Target: acyl carrier protein from Pseudomonadota.

Target sequence: MSTLQTIQRMIGEQFELKLEDLVPDATLESLGLDSLSVIEFMFNIEDEFKIKLSNELLENIKTLQDVVNIIDKQVAEQHGKAE

Starting binder sequence: SLTDNLTPAQLAEITSKADSFIFDAHRPARENGPLTVEAAEELLDEFVAENKGHVAEAVEVLFNLLDKYRSRSKYPSAIKVAMEVARERMKEYQ

Backbone model:
């Protein structure tokens, strides 16, 4: 399952949203998510992907694709840093 | 309210910093045990330092946001501690 597909599943389940609305360029705001929802979603992402996210990343997230890109970058950086 | 004195850009910037505060407040409660008053005061000092020139307005924005989230948060003890610290700080601006 791709990162995008995983995020779509998590958001759809956590916030009871339809998969058809969860397109990559959809903003989290357009999906009705407020700041608390995004914050708690970020912690669910940390648990799912076994990564740590910083508060500075919150300022850079607007769309679902932004979330996907950040996750892929953090997984690569954090899971590879033991090298 | 004090927030009536803010431009939309100022309000957006303050809200972004309040989100960062709330994120940090939730992490200690989730990973390192309950948010302490001491830790909340340190976060608030950082928040205030980031909002010089609009300190009273910024703390009111933060308190209102925390109050909005109080019944919905999975980490209610962190919200409660953060609200108490913010409330005490607001008394200094009256």
């Amino acid at each position: 399952m791709s990162t995008l597909q995983t995020i779509q599943r998590m958001i759809g389940e956590q916030f009871e949203l339809k998969l058809e609305d969860l397109v990559p360029d959809a903003t989290l705001e357009s999906l009705g998510l407020d700041s608390l929802s995004v914050i708690e979603f970020m912690f669910n992402i940390e648990d799912e992907f076994k990564i740590k996210l910083s508060n500075e990343l919150l300022e850079n997230i607007k769309t679902l694709q932004d979330v996907v890109n950040i996750i892929d970058k953090q997984v690569a950086e954090q899971h590879g840093k033991a090298e | 309210s004090l927030t009536d004195n803010l431009t939309p850009a100022q309000l957006a910037e303050i809200t972004s910093k309040a989100d960062s505060f709330i994120f940090d407040a939730h992490r200690p409660a989730r990973e390192n045990g309950p948010l302490t008053v001491e830790a909340a005061e340190e976060l608030l000092d950082e928040f205030v330092a980031e909002n010089k020139g609009h300190v009273a307005e910024a703390v009111e924005v933060l308190f209102n946001l925390l109050d909005k989230y109080r019944s919905r948060s999975k980490y209610p003890s962190a919200i409660k501690v953060a609200m108490e610290v913010a409330r005490e700080r607001m008394k200094e601006y009256q």

All structures and binding outcomes here are predicted, not measured.

## Design 1: Arg27→Ile

After Arg27→Ile, the predicted interface is less stable. On binder helix 1, Arg27 packs against target Phe43, forms a salt bridge with target Glu46 and hydrogen-bonds to the backbone of target Leu53. Isoleucine, short and nonpolar, holds no steady contact, which likely explains the loss. The starting binder remains the template, the best design so far.

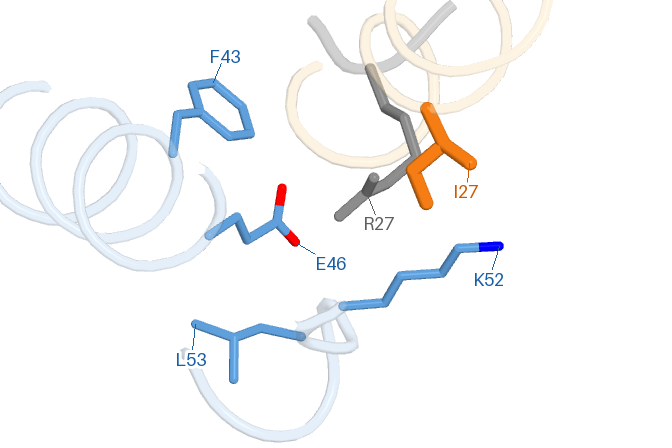
Arg27→Ile, with the old side chain gray, the new one orange, and target Phe43, Glu46, Lys52 and Leu53 blue. Here and below, any dashes link polar atoms that lie close in one sampled model; the text counts only contacts that most of the models share.

## Design 2: Ser20→Met + Phe23→Leu

Predicted binding is impaired in this variant. On helix 1, Met20 keeps serine's contact with target Asn55 and also reaches target Glu59. Binder Phe23 spans the target's Ile39, Met42, Phe43, Leu53, Ser54, Asn55 and Leu58, whereas leucine touches only Phe43 and Asn55. Underfilling this largely hydrophobic patch is the likely cost, though neither mutation is tested alone. The template stands.

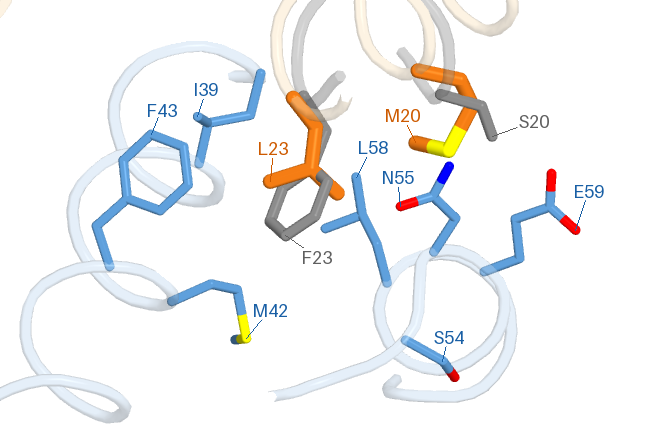
Ser20→Met + Phe23→Leu, with target residues including Ile39, Phe43, Asn55 and Glu59.

## Design 3: Lys17→Arg + Glu31→Tyr

Following these helix 1 mutations, the modelled complex is less stable. Arg17 loses lysine's salt bridge to target Glu59. Tyr31 replaces a like-charge approach to target Glu46 with packing and a hydrogen bond, but gives up a salt bridge to target Lys52. The lost charge pairs may outweigh the gain, and neither mutation is kept.

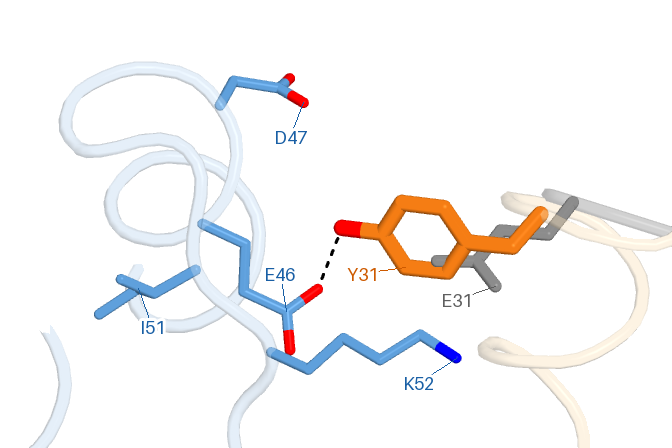
Glu31→Tyr, with target Glu46, Asp47, Ile51 and Lys52.

## Design 4: Arg30→Lys

For Arg30→Lys, the prediction is essentially no change in affinity. On helix 1, lysine retains arginine's packing against target Phe43 and its salt bridge to target Asp47. The bridge to target Glu46 disappears, apparently at little cost. The template keeps arginine.

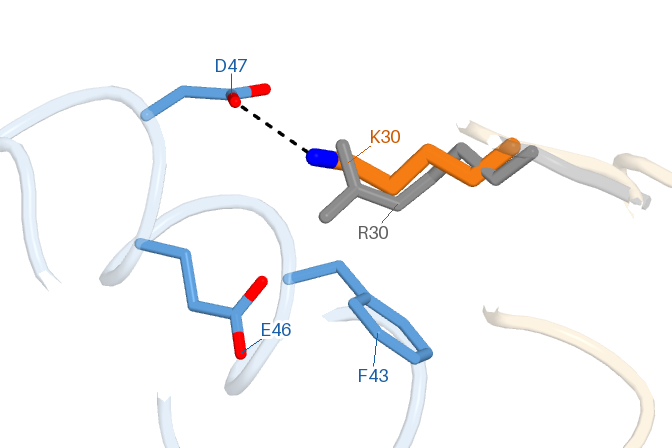
Arg30→Lys, with target Phe43, Glu46 and Asp47.

## Design 5: Ser20→Ala + Arg30→Lys

With this pair, the predicted interface is more stable. Lys30 behaves as in design 4, so the difference points to Ala20, at least alongside lysine. Alanine rests against target Asn55 just as serine does, leaving the gain unexplained by contacts. Its stronger helix preference may steady helix 1. Both mutations enter the template.

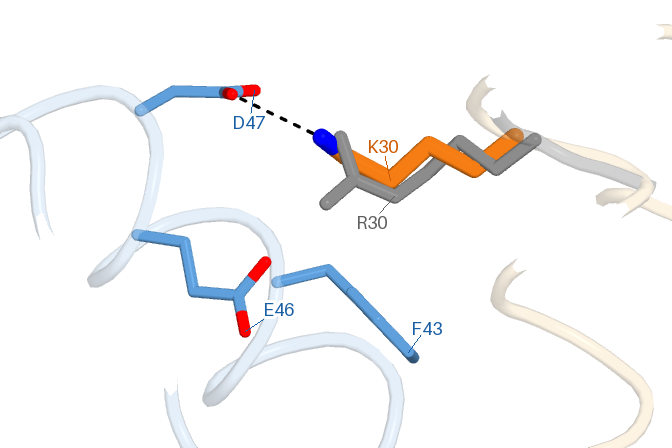
Arg30→Lys beside target Phe43, Glu46 and Asp47.

## Design 6: Phe23→Leu + Lys30→Ile

Predicted binding is severely impaired, and the binder cannot be placed reliably on the target. In the template, Phe23 covers the hydrophobic patch and Lys30 pairs with target Asp47, while both touch target Phe43. Shrinking one and removing the other's charge plausibly undermines helix 1's hold. Neither mutation is retained.

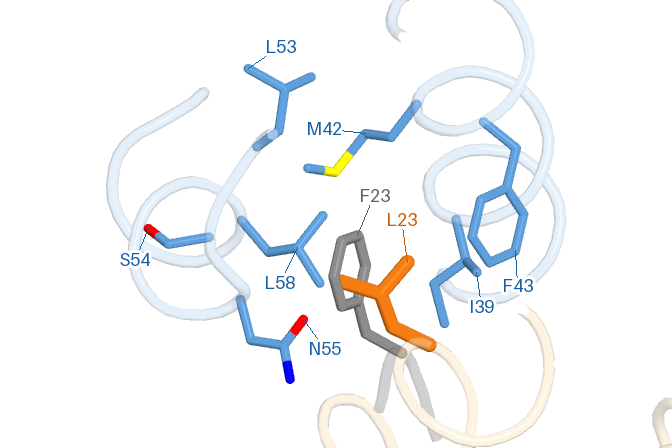
Phe23→Leu, with target residues including Ile39, Met42, Phe43 and Leu58.

## Design 7: Phe23→Trp + Arg27→Glu

Following these mutations, the modelled complex is much less stable. Trp23 keeps phenylalanine's partners and adds target Glu46. Glu27 forms a salt bridge with target Lys52, where arginine faces a like charge, but loses the target's Phe43, Glu46 and Leu53 backbone. Binder Asp24 also stops packing against target Asn55. The missing arginine contacts, tryptophan's bulk or both could be responsible. The template is unchanged.

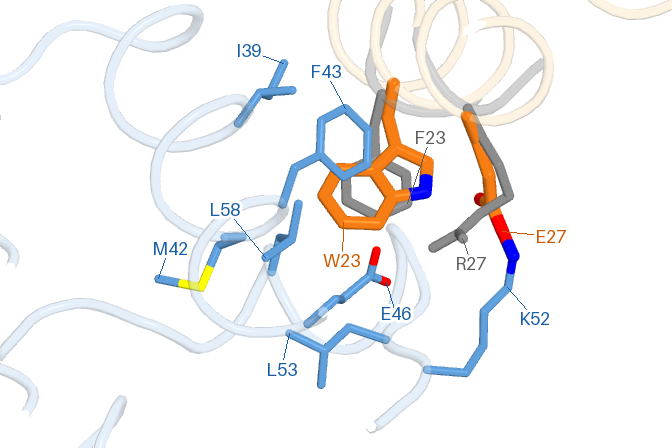
Phe23→Trp + Arg27→Glu, with target residues including Phe43, Glu46, Lys52 and Leu53.

## Design 8: Ser77→Glu

For Ser77→Glu, expected affinity stays about the same. Neither residue at this helix 4 position touches the target consistently. Binder Phe23 loses its contact with target Leu53, with no evident penalty. The mutation is not carried forward.

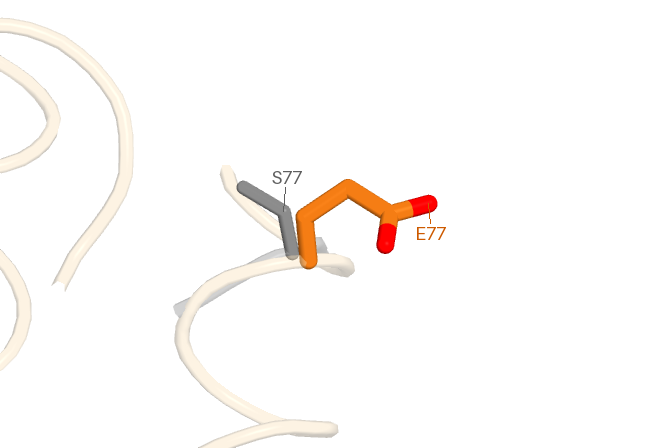
Ser77→Glu, with no target residue near enough to draw.

## Design 9: Arg72→Leu + Lys74→Arg

After this pair, the computed interface is less stable. On helix 3, Arg72 forms a salt bridge with target Asp34, lies against target Leu36 and hydrogen-bonds to target Ser37. Leucine only grazes the target's Leu36 and Glu40. In the following loop, Arg74 preserves lysine's contacts with target Glu40 and adds a hydrogen bond to target Asn44. Losing Arg72's polar contacts seems the likelier cause. Both mutations are dropped.

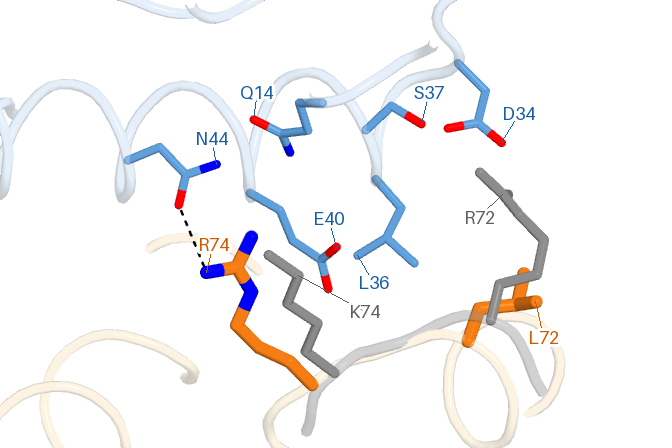
Arg72→Leu + Lys74→Arg, with target residues including Asp34, Leu36, Ser37, Glu40 and Asn44.

## Design 10: Ala86→Val

Predicted binding is essentially unchanged. Neither alanine nor valine at this helix 4 position makes a lasting target contact, and the extra bulk appears tolerated. The template keeps alanine.

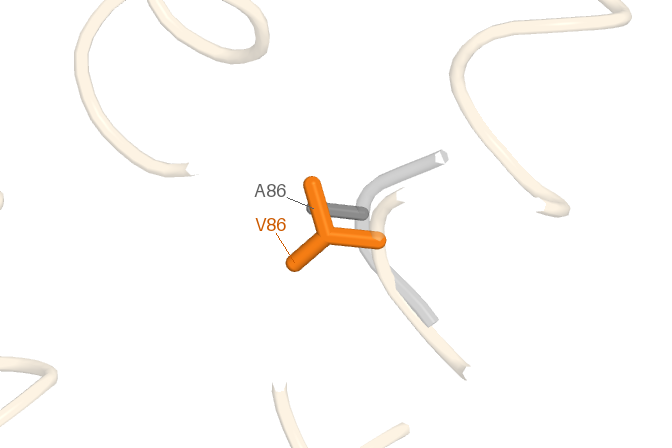
Ala86→Val, with no target residue close enough to show.

## Design 11: Lys30→Arg + Lys74→Arg

Following these mutations, the modelled complex is about equally stable. Arg74 adds a salt bridge to target Glu40 and a hydrogen bond to target Asn44. Arg30 loses lysine's hold on the target's Phe43 and Asp47, although arginine reaches both in the starting binder. The effects may cancel, or each may be small. The template stands.

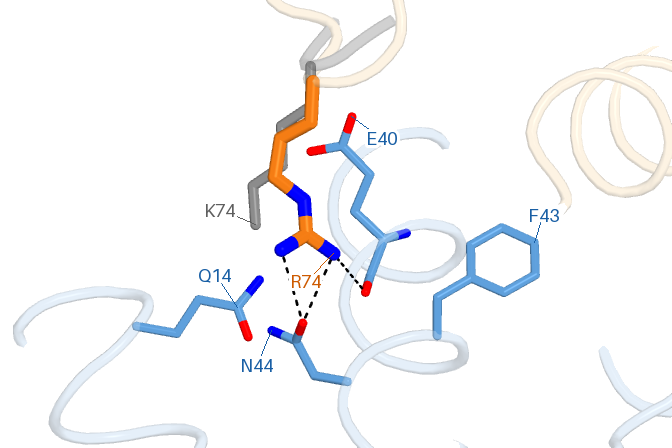
Lys74→Arg, with target Gln14, Glu40, Phe43 and Asn44.

## Design 12: Ala20→Ile + Arg27→Lys

For this pair, the prediction is a large loss of affinity. Ile20 still touches target Asn55, and Lys27 keeps arginine's links to the target's Phe43, Glu46 and Leu53 backbone. Packing is lost between binder position 27 and target Lys52, and between binder Phe23 and target Leu53. These modest changes hardly explain so large a drop. Branched isoleucine may suit the helix poorly, or lysine may imitate arginine imperfectly. Neither is kept.

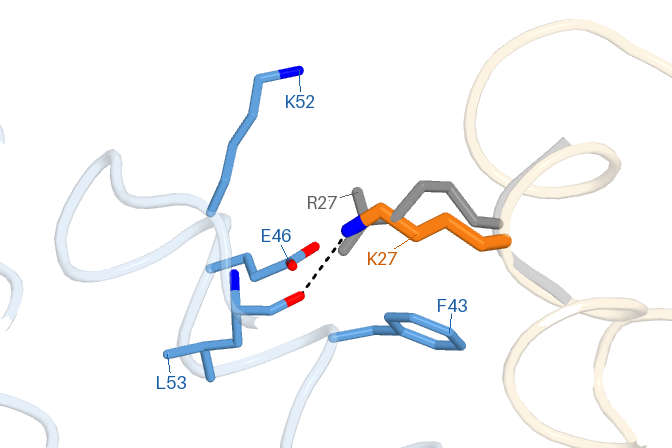
Arg27→Lys, with target Phe43, Glu46, Lys52 and Leu53.

## Design 13: Asp19→Ala + Phe23→Leu

After these helix 1 mutations, the predicted interface is far less stable, with no trustworthy bound arrangement. Alanine cannot supply Asp19's side-chain hydrogen bond to target Ser35, and leucine offers less surface than Phe23. Every design containing Leu23 fares worse, which casts suspicion on it, though it always has a companion mutation. The template is retained.

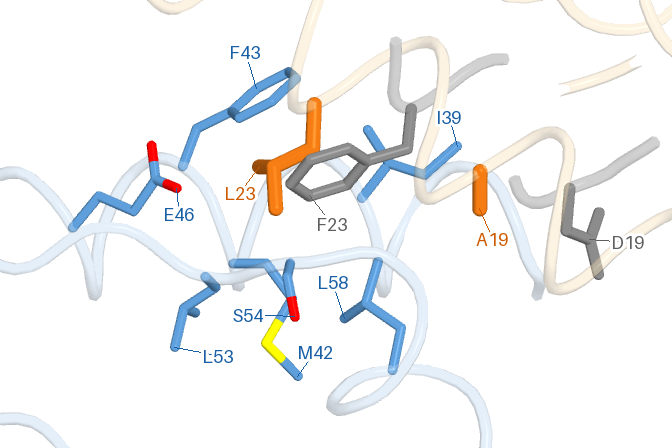
Asp19→Ala + Phe23→Leu, with target residues including Ile39, Met42, Phe43 and Leu58.

## Design 14: Arg27→Leu + Ser73→Tyr

Predicted binding is greatly impaired, and the binder's placement becomes uncertain. Like isoleucine, leucine cannot reproduce Arg27's polar bonds to the target's Glu46 and Leu53. Binder loop residue Ser73 only brushes the target's Leu36 and Glu40, and tyrosine might crowd them. The two effects cannot be separated, and both mutations are discarded.

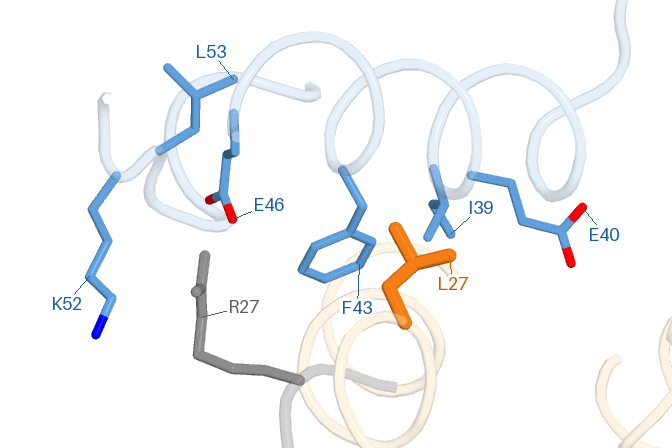
Arg27→Leu laid onto the template's pose, with target residues including Phe43, Glu46, Lys52 and Leu53.

## Design 15: Ala20→Ser + Lys74→Pro

Following this pair, the modelled complex is far less stable and has no dependable geometry. Ser20 reverses the apparently helpful mutation beside target Asn55. Binder Lys74 packs against target Glu40 and hydrogen-bonds to it through the binder backbone. Proline, rigid and lacking an amide hydrogen, could disrupt that bond or reshape the loop. The template stays as it is.

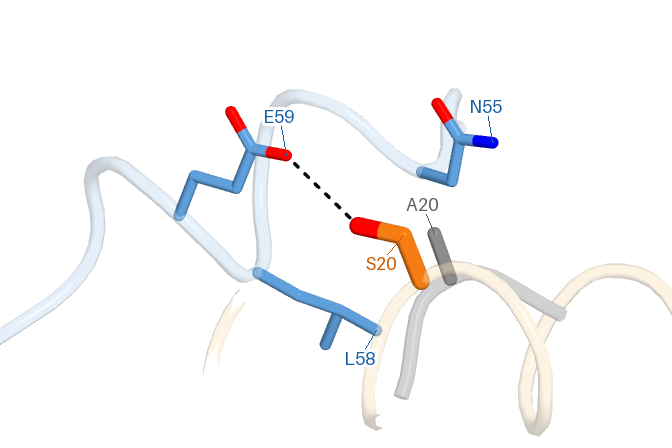
Ala20→Ser, with target Asn55, Leu58 and Glu59.

## Design 16: His26→Leu

For His26→Leu, the prediction is a large gain of affinity. Both side chains reach from helix 1 to target Phe43, but nonpolar leucine plausibly suits that ring better than polar histidine. The binder loop also engages more closely: Ser73 gains a hydrogen bond to target Glu40, and Tyr75 settles against the target's Glu40 and Phe43. Part of the benefit may therefore be indirect. Leu26 joins the template.

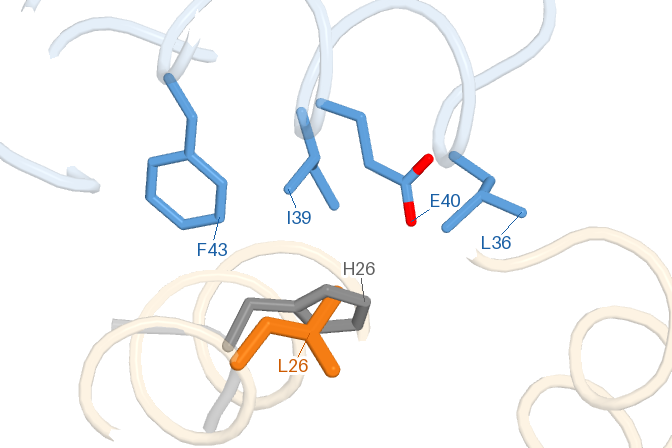
His26→Leu, with target Leu36, Ile39, Glu40 and Phe43.

## What the predictions favor

Design 16 is the best overall. It carries Ser20→Ala + His26→Leu + Arg30→Lys, has a confidently modelled interface and is predicted to bind far better than the starting binder.

Final binder sequence: SLTDNLTPAQLAEITSKADAFIFDALRPAKENGPLTVEAAEELLDEFVAENKGHVAEAVEVLFNLLDKYRSRSKYPSAIKVAMEVARERMKEYQ

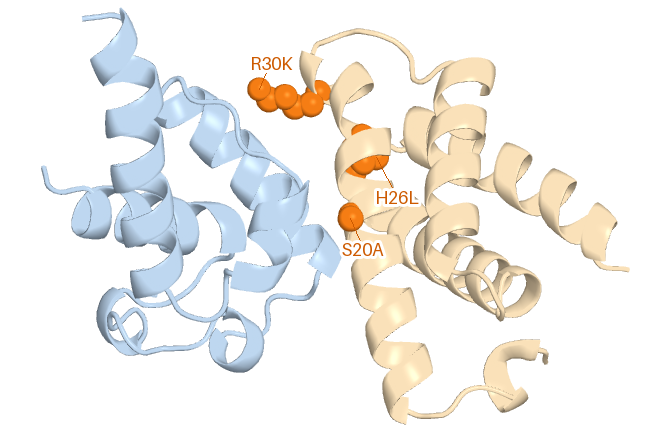
The final complex, with the target pale blue, the binder pale orange and side chains that differ from the start as orange spheres.

The predictions favor a hydrophobic center on binder helix 1, with Phe23 across the patch around the target's Ile39, Met42 and Phe43, Leu26 against that same Phe43, and a small alanine at 20 beside target Asn55. Around this center, they favor positive side chains facing the target's acids: Arg27 for target Glu46 and the nearby Leu53 backbone, lysine or arginine at 30 near target Asp47, and probably Arg72 for target Asp34. In the binder loop, lysine or arginine at 74 preserves the backbone bond to target Glu40. Binder Asp19 and Glu31 retain polar contacts with the target's Ser35 and Lys52, respectively, though their individual value is untested.

The clearest thing to avoid is an aliphatic replacement for binder Arg27. Evidence from paired mutations also argues against lysine or glutamate at 27, leucine or tryptophan at 23, bulky residues at 20, leucine at 72 and proline at 74. The mutations tried on helix 4 offer no predicted benefit.